Scientist: The target is the DUF5615 domain-containing protein from Anaerococcus.

Target sequence: MKAKILTDSNSLLTMFRLGAIEASLVGDQNFEVEFKNSYKDENLAILIITRSVYNKNMNRIDNYRRDYSMPLIVIIDG

Starting minibinder: HSKKEKKKRRRKIKKTVKNFKIMIKIYKDIIKYLKKKIKKVKDDNGDGDDDDVQLELFLLKRMLLYRQIVLAALIREKARYERMLQ

Predicted structure:
Amino acid sequence: MKAKILTDSNSLLTMFRLGAIEASLVGDQNFEVEFKNSYKDENLAILIITRSVYNKNMNRIDNYRRDYSMPLIVIIDG
Amino acid sequence: HSKKEKKKRRRKIKKTVKNFKIMIKIYKDIIKYLKKKIKKVKDDNGDGDDDDVQLELFLLKRMLLYRQIVLAALIREKARYERMLQ
Repeated sequence: MKAKILTDSNSLLTMFRLGAIEASLVGDQNFEVEFKNSYKDENLAILIITRSVYNKNMNRIDNYRRDYSMPLIVIIDG
Repeated sequence: HSKKEKKKRRRKIKKTVKNFKIMIKIYKDIIKYLKKKIKKVKDDNGDGDDDDVQLELFLLKRMLLYRQIVLAALIREKARYERMLQ
């Protein structure tokens, strides 16, 4: 029962890690891999996605959460 | 869009709302614990400025801040799903 953040911001990455929240830095090349790794993790309850990453991957993320109820996906502005 | 598909979608939305309720309760409990821990560390050390104590307080306050941010996001997203149910 844990949370993870996917972000393209190095400052948010560092800040969430200091707060003991798992974080992955994502960009165009690795978003799909990191997103898949996240929803395949049976221990992950909450997937936090920063607004800029969501905007770039909106269709992929929205298609996933239309069909699945876990992990819970939340969007933050940073 | 068939009536069966609309019913299936509503069922999935209700399940997601239930999961949000569970996670919100858990995060409220974590935040309560972190606030108590911060107060205890402060109370046990009085006016002390020990570097180890100050580092512990800094880390606890960061853990609290980011759980508060996540809690706010959970509440907002639950409300969005609830509006889909009308």

Colleague: All structures and outcomes here are computed predictions, not measurements.

Scientist: Binder V70, in helix 2, rests against target I46 and I48. What does V70K do?

Colleague: Predicted affinity decreases sharply, so the starting design remains the incumbent. No reliable binding arrangement emerges, leaving no new contacts to interpret. The likely cost is burying a charge against hydrophobic side chains.

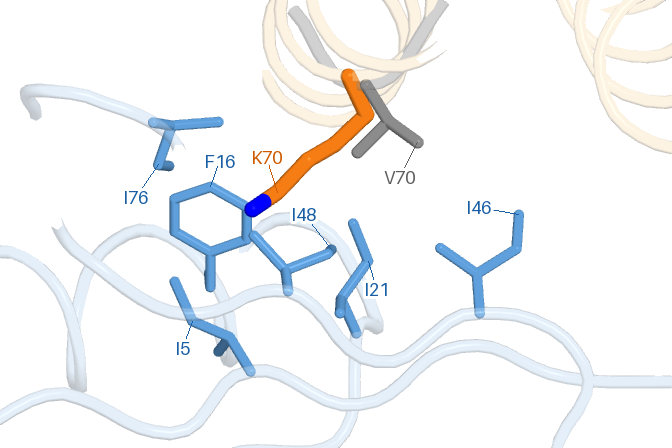
V70K overlaid on the earlier design's pose, with the old side chain gray, the new one orange, and target residues including I46 and I48 blue. These views use one predicted model apiece and draw its polar contacts as dashes; the text goes by what most predictions agree on, which may be fewer bonds.

Scientist: Binder R62, in the same helix, only grazes target M15, L18 and G19. How does R62Q fare?

Colleague: It comes out ahead in the prediction and becomes the incumbent. Glutamine grazes the same residues, so the contacts don't explain the gain. Perhaps a shorter, neutral side chain suits this largely nonpolar patch.

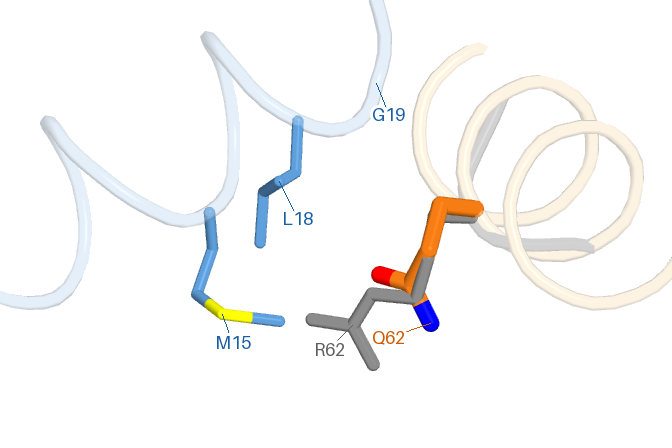
R62Q beside target M15, L18 and G19.

Scientist: In helix 1, binder K15 lies against target S69. What about K15A?

Colleague: Predicted affinity is essentially unchanged, and K15 stays. Alanine hardly reaches target S69, which suggests that the lysine's contact contributes little.

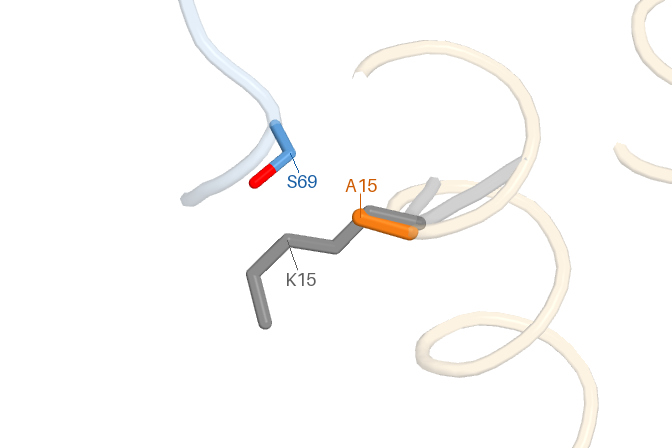
K15A beside target S69.

Scientist: A turn along, binder N19 touches target M70 and L72. What happens with N19S?

Colleague: The predicted effect is neutral, so the incumbent stands. Serine keeps target L72 but loses M70, and binder K15 comes away from target S69. Those lost contacts appear dispensable.

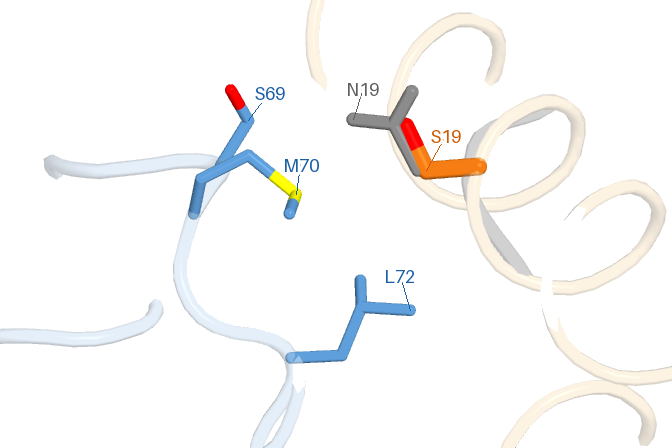
N19S with target S69, M70 and L72.

Scientist: Back at binder V70, against target I46 and I48, what does V70E do?

Colleague: This candidate is predicted to bind far more weakly and is dropped. Glutamate touches target F16 and I48 but leaves I46. Some packing appears elsewhere, while binder R67 loses its hydrogen bond to the backbone of target G19. Since both charges fare badly here, the likely problem is stripping water from a charged group in a hydrophobic site.

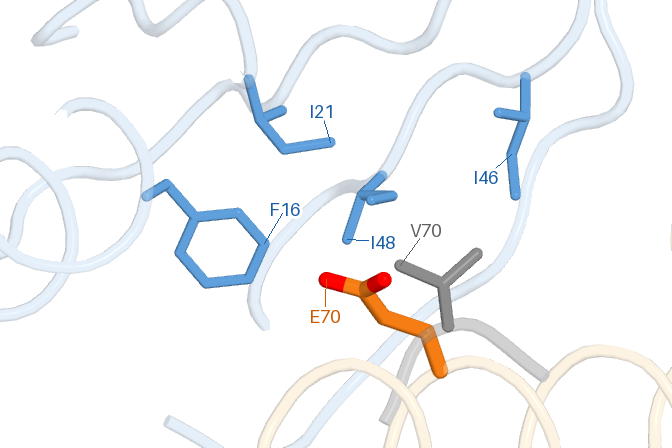
V70E among target F16, I21, I46 and I48.

Scientist: Binder R76, in helix 2, hydrogen-bonds to the backbone of target I75. And R76L?

Colleague: It comes out level in the prediction, and R76 is retained. Leucine makes no lasting target contact, so the arginine's hydrogen bond seems to add little, perhaps because water can replace it.

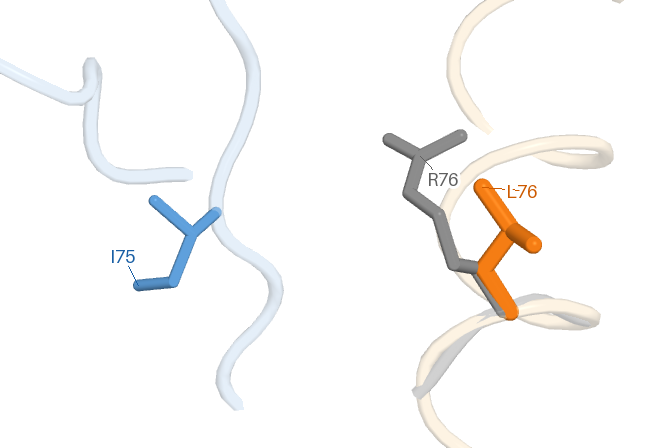
R76L beside target I75.

Scientist: Binder Y66, also in helix 2, sits against target M15 and F16. What follows from Y66M?

Colleague: Predicted affinity increases, making this the incumbent, with R62Q carried along. Methionine keeps those contacts, while binder Q62 now hydrogen-bonds to the backbone of target M15 and settles against target L18 and G19. Removing the bulky ring may let this stretch of helix fit more comfortably.

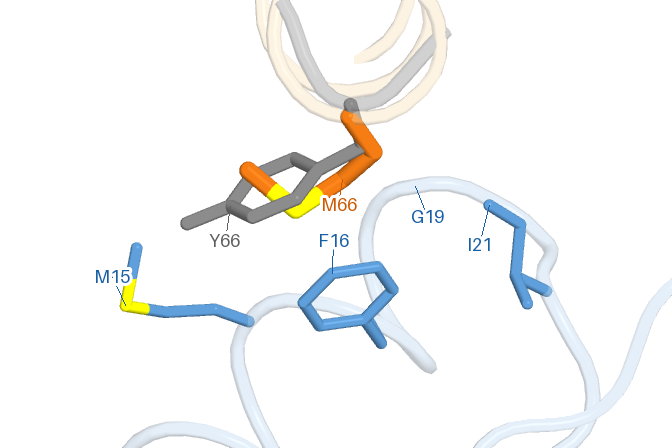
Y66M with target M15, F16, G19 and I21.

Scientist: Binder R9, in helix 1, touches target R66, bringing positive charges together. How does R9P do?

Colleague: The prediction shows no real change, and R9 stays. Proline has no stable contact with the target. Relief from repulsion might be offset by lost packing or proline's strain on a helix, or the position may simply matter little.

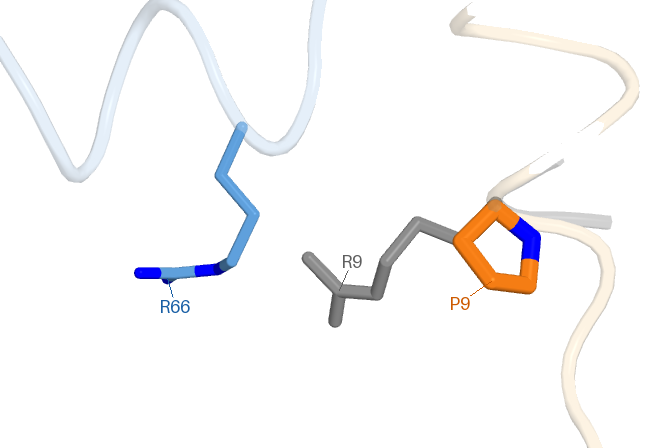
R9P beside target R66.

Scientist: Binder L59, in helix 2, just brushes target L18. What about L59F?

Colleague: It is predicted to bind about as tightly as the incumbent and isn't adopted. Phenylalanine still only brushes target L18, and binder R9 loses its packing against target R66. The larger ring apparently finds no extra surface to cover.

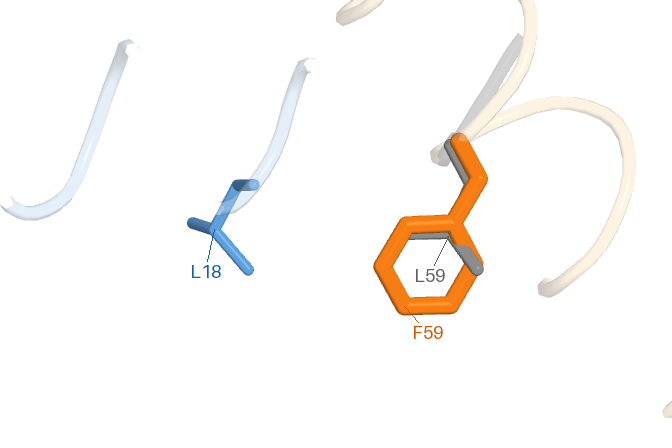
L59F beside target L18.

Scientist: Binder K12, in helix 1, touches target D67 and hydrogen-bonds to its backbone. What does K12H do?

Colleague: Predicted affinity holds steady, so K12 remains. Histidine bonds to the backbone of target R65 and R66 and lies against target R66, Y68 and S69, while binder R76 loses its bond to target I75. This looks like an exchange of comparable interactions.

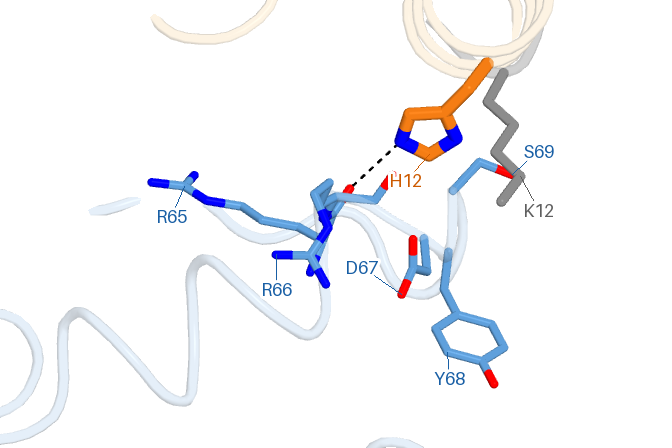
K12H along the target stretch from R65 to S69.

Scientist: Further along helix 1, binder M23 meets target A45, I46 and L72. How does M23V compare?

Colleague: The two are roughly tied in the prediction, and the incumbent stays. Valine keeps target I46 and L72 and trades A45 for M1. A smaller hydrophobic side chain seems sufficient for this surface.

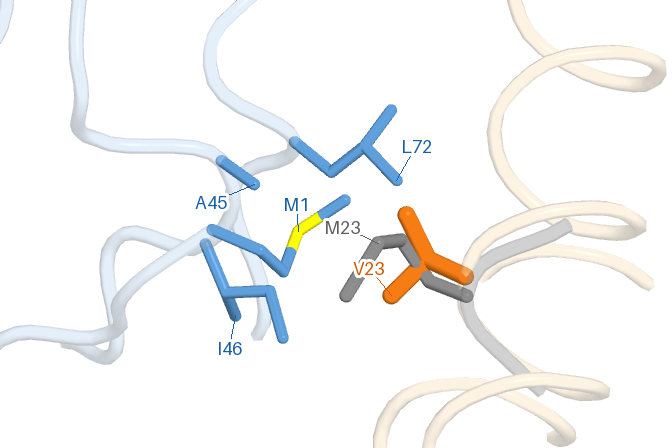
M23V among target M1, A45, I46 and L72.

Scientist: Binder M66 now covers target M15 and F16. What happens with M66V?

Colleague: The predicted effect is neutral, so methionine is kept. Valine touches target M15, F16, G19 and I21, while binder Q62 loses its bond to target M15 and its contact with G19. That argues against the glutamine's hydrogen bond being the main source of the gain from Y66M.

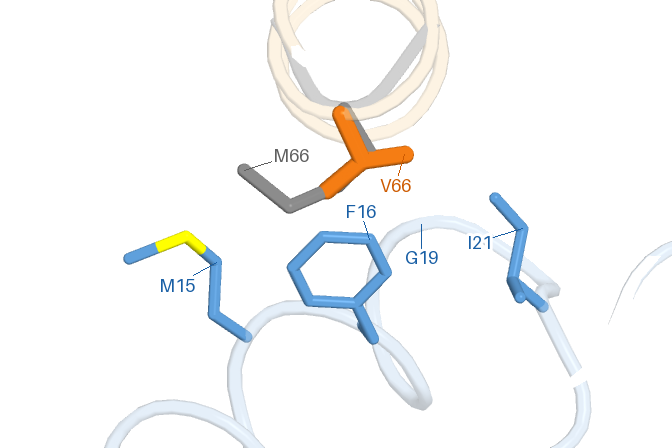
M66V with target M15, F16, G19 and I21.

Scientist: Binder R9 still sits against the like-charged target R66. What about R9M?

Colleague: This candidate is level in the prediction and isn't carried forward. Methionine forms no persistent target contact. Unlike proline, it suits a helix, yet removing the charge still brings no benefit, so the repulsion is probably minor.

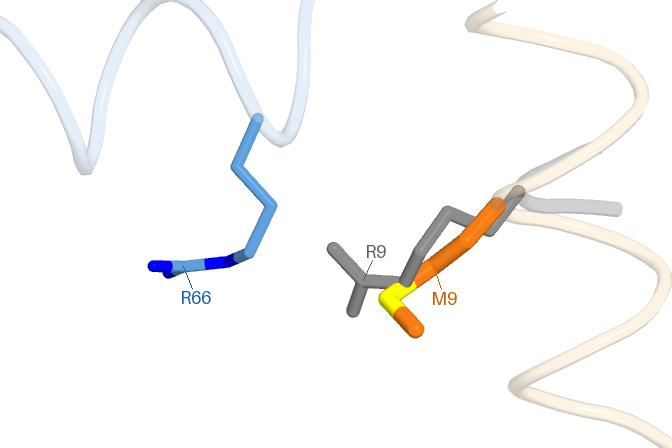
R9M beside target R66.

Scientist: And K12I, replacing the binder lysine that touches target D67 and bonds to its backbone?

Colleague: Predicted binding is about the same, and the incumbent holds. Isoleucine gives up the hydrogen bond and rests against target D67, Y68 and S69. Binder T16 also gains contact with target S69, and binder M23 with target M1. This site seems to accept polar and nonpolar side chains alike.

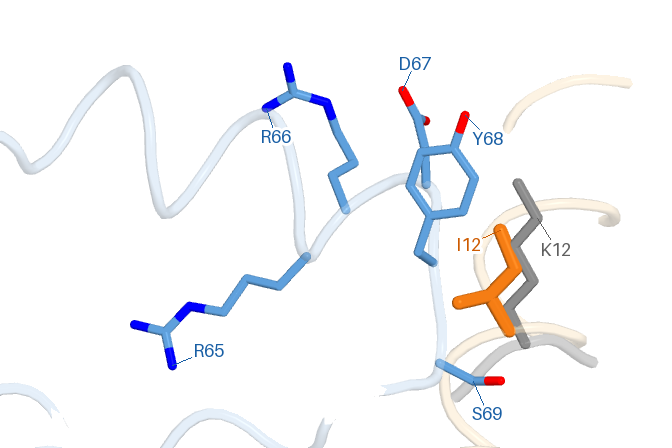
K12I along the target stretch from R65 to S69.

Scientist: Binder A73, in helix 2, lies against target V74. What does A73I do?

Colleague: It comes out behind in the prediction, so alanine stays. Isoleucine reaches target I76 as well as V74, and contacts shift on both helices: binder K12 replaces R9 against target R66, and binder Q62 loses its bond to target M15. The branched side chain may be too large for the gap, nudging the binder out of position despite touching more of the target.

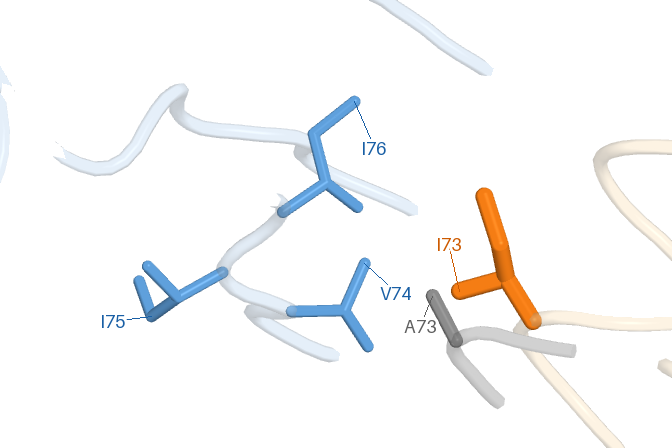
A73I with target V74, I75 and I76.

Scientist: Next door, binder L74 touches target I46. How does L74M fare?

Colleague: There is no appreciable change in predicted affinity, and leucine remains. Methionine also touches target I46, so a similarly sized hydrophobic side chain appears to do the same job.

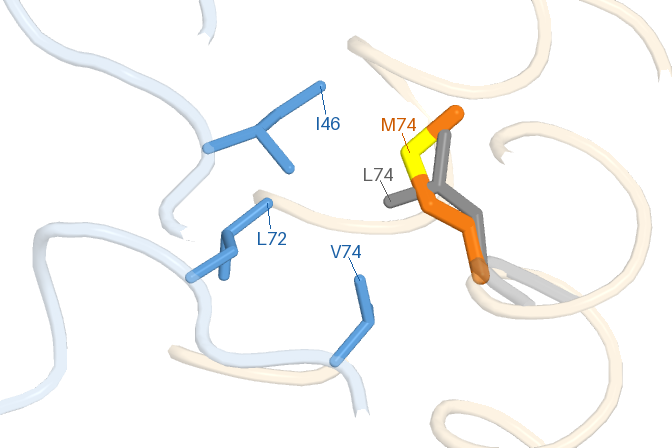
L74M with target I46, L72 and V74.

Scientist: Returning to binder N19, against target M70 and L72, what about N19K?

Colleague: It matches the incumbent in the prediction without replacing it. Lysine keeps those contacts and adds packing and a hydrogen bond with target S69. Meanwhile, binder K12 loses its bond to target D67, and binder R9 leaves target R66. The changes may cancel, or each may be worth little.

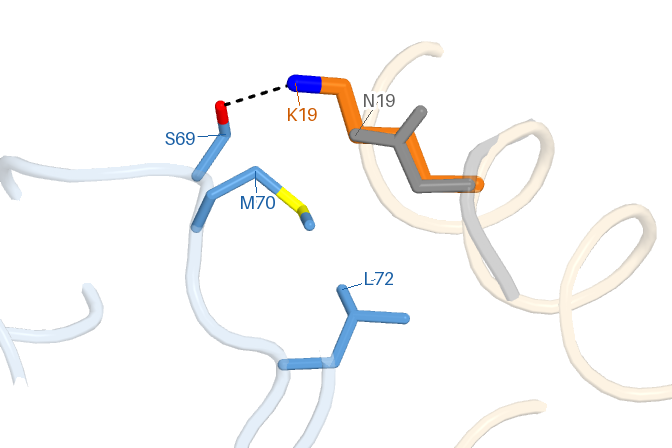
N19K with target S69, M70 and L72.

Scientist: Binder T16, in helix 1, has only glancing contact with target S69 and L72. What does T16A do?

Colleague: Predicted affinity stays about where it is, and T16 is kept. Alanine only skims target L72, and binder F20 loses contact with target V74. The threonine seems to provide little direct grip.

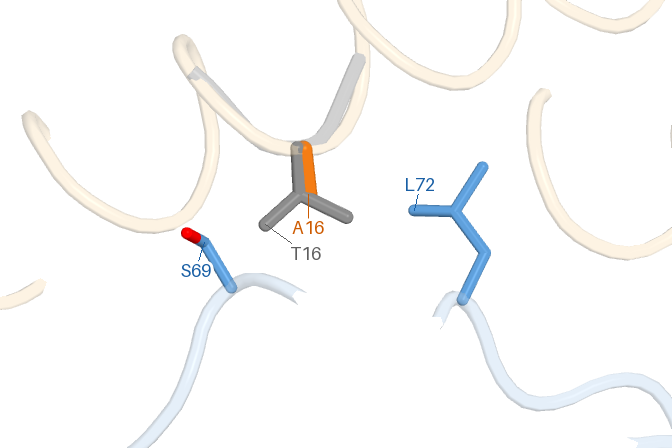
T16A with target S69 and L72.

Scientist: What about M66A, shortening the binder side chain that covers target M15 and F16?

Colleague: The predicted effect is neutral, and M66 stays. Alanine keeps target F16, and binder I69 picks up target M15. Binder Q62 again loses its hydrogen bond and its contact with target G19. With methionine, valine and alanine comparable, the earlier gain probably comes from removing tyrosine.

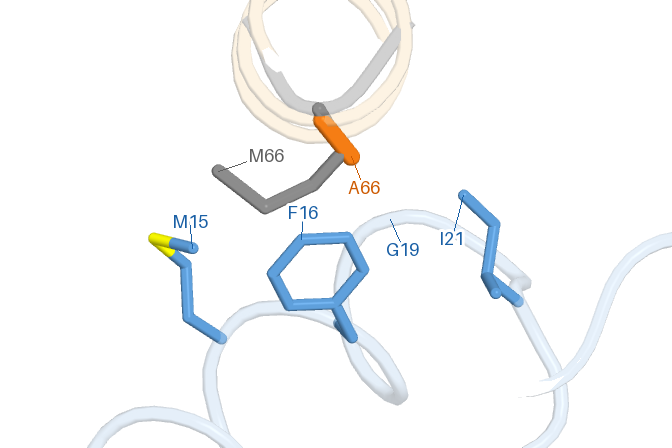
M66A with target M15, F16, G19 and I21.

Scientist: Which candidate is best overall?

Colleague: The one carrying the mutations R62Q and Y66M. It is predicted to bind far more tightly than the starting design, and its interface is modelled with confidence.

Final sequence: HSKKEKKKRRRKIKKTVKNFKIMIKIYKDIIKYLKKKIKKVKDDNGDGDDDDVQLELFLLKQMLLMRQIVLAALIREKARYERMLQ

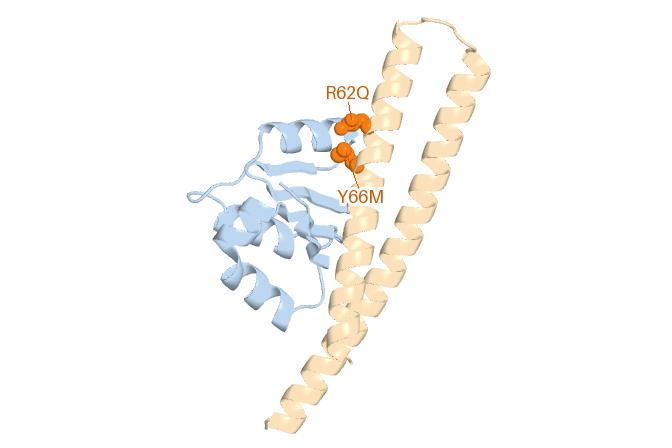
The whole final complex, with the target pale blue, the binder pale orange, and the side chains changed by R62Q and Y66M as orange spheres.

Scientist: So what does this target want from a binder?

Colleague: The predictions favor a close hydrophobic fit against the target's strands, around I46, I48, L72, V74 and I76. The clearest demands fall on binder helix 2. Position 70 favors a nonpolar residue such as valine, facing target I46 and I48, and position 73 favors a small one such as alanine, facing target V74. Beside the target helix bearing M15 and F16, binder position 62 does better with glutamine than arginine, and position 66 with a small or medium nonpolar side chain than with tyrosine.

Binder positions 23 and 74 extend the hydrophobic face and tolerate valine and methionine, respectively. Binder F20, Y27, M63 and I69 add packing, binder R67 bonds to the backbone of target G19 and A20, and binder E77 forms a salt bridge with target R65. No candidate changes those residues, so their importance is inferred from contacts alone. The mutations at binder positions 9, 12, 15, 16, 19, 59 and 76 leave predicted affinity about the same, even when hydrogen bonds come and go.

Above all, the predictions favor avoiding a charge of either sign at binder position 70, and then avoiding isoleucine's bulk at 73, tyrosine at 66 and arginine at 62.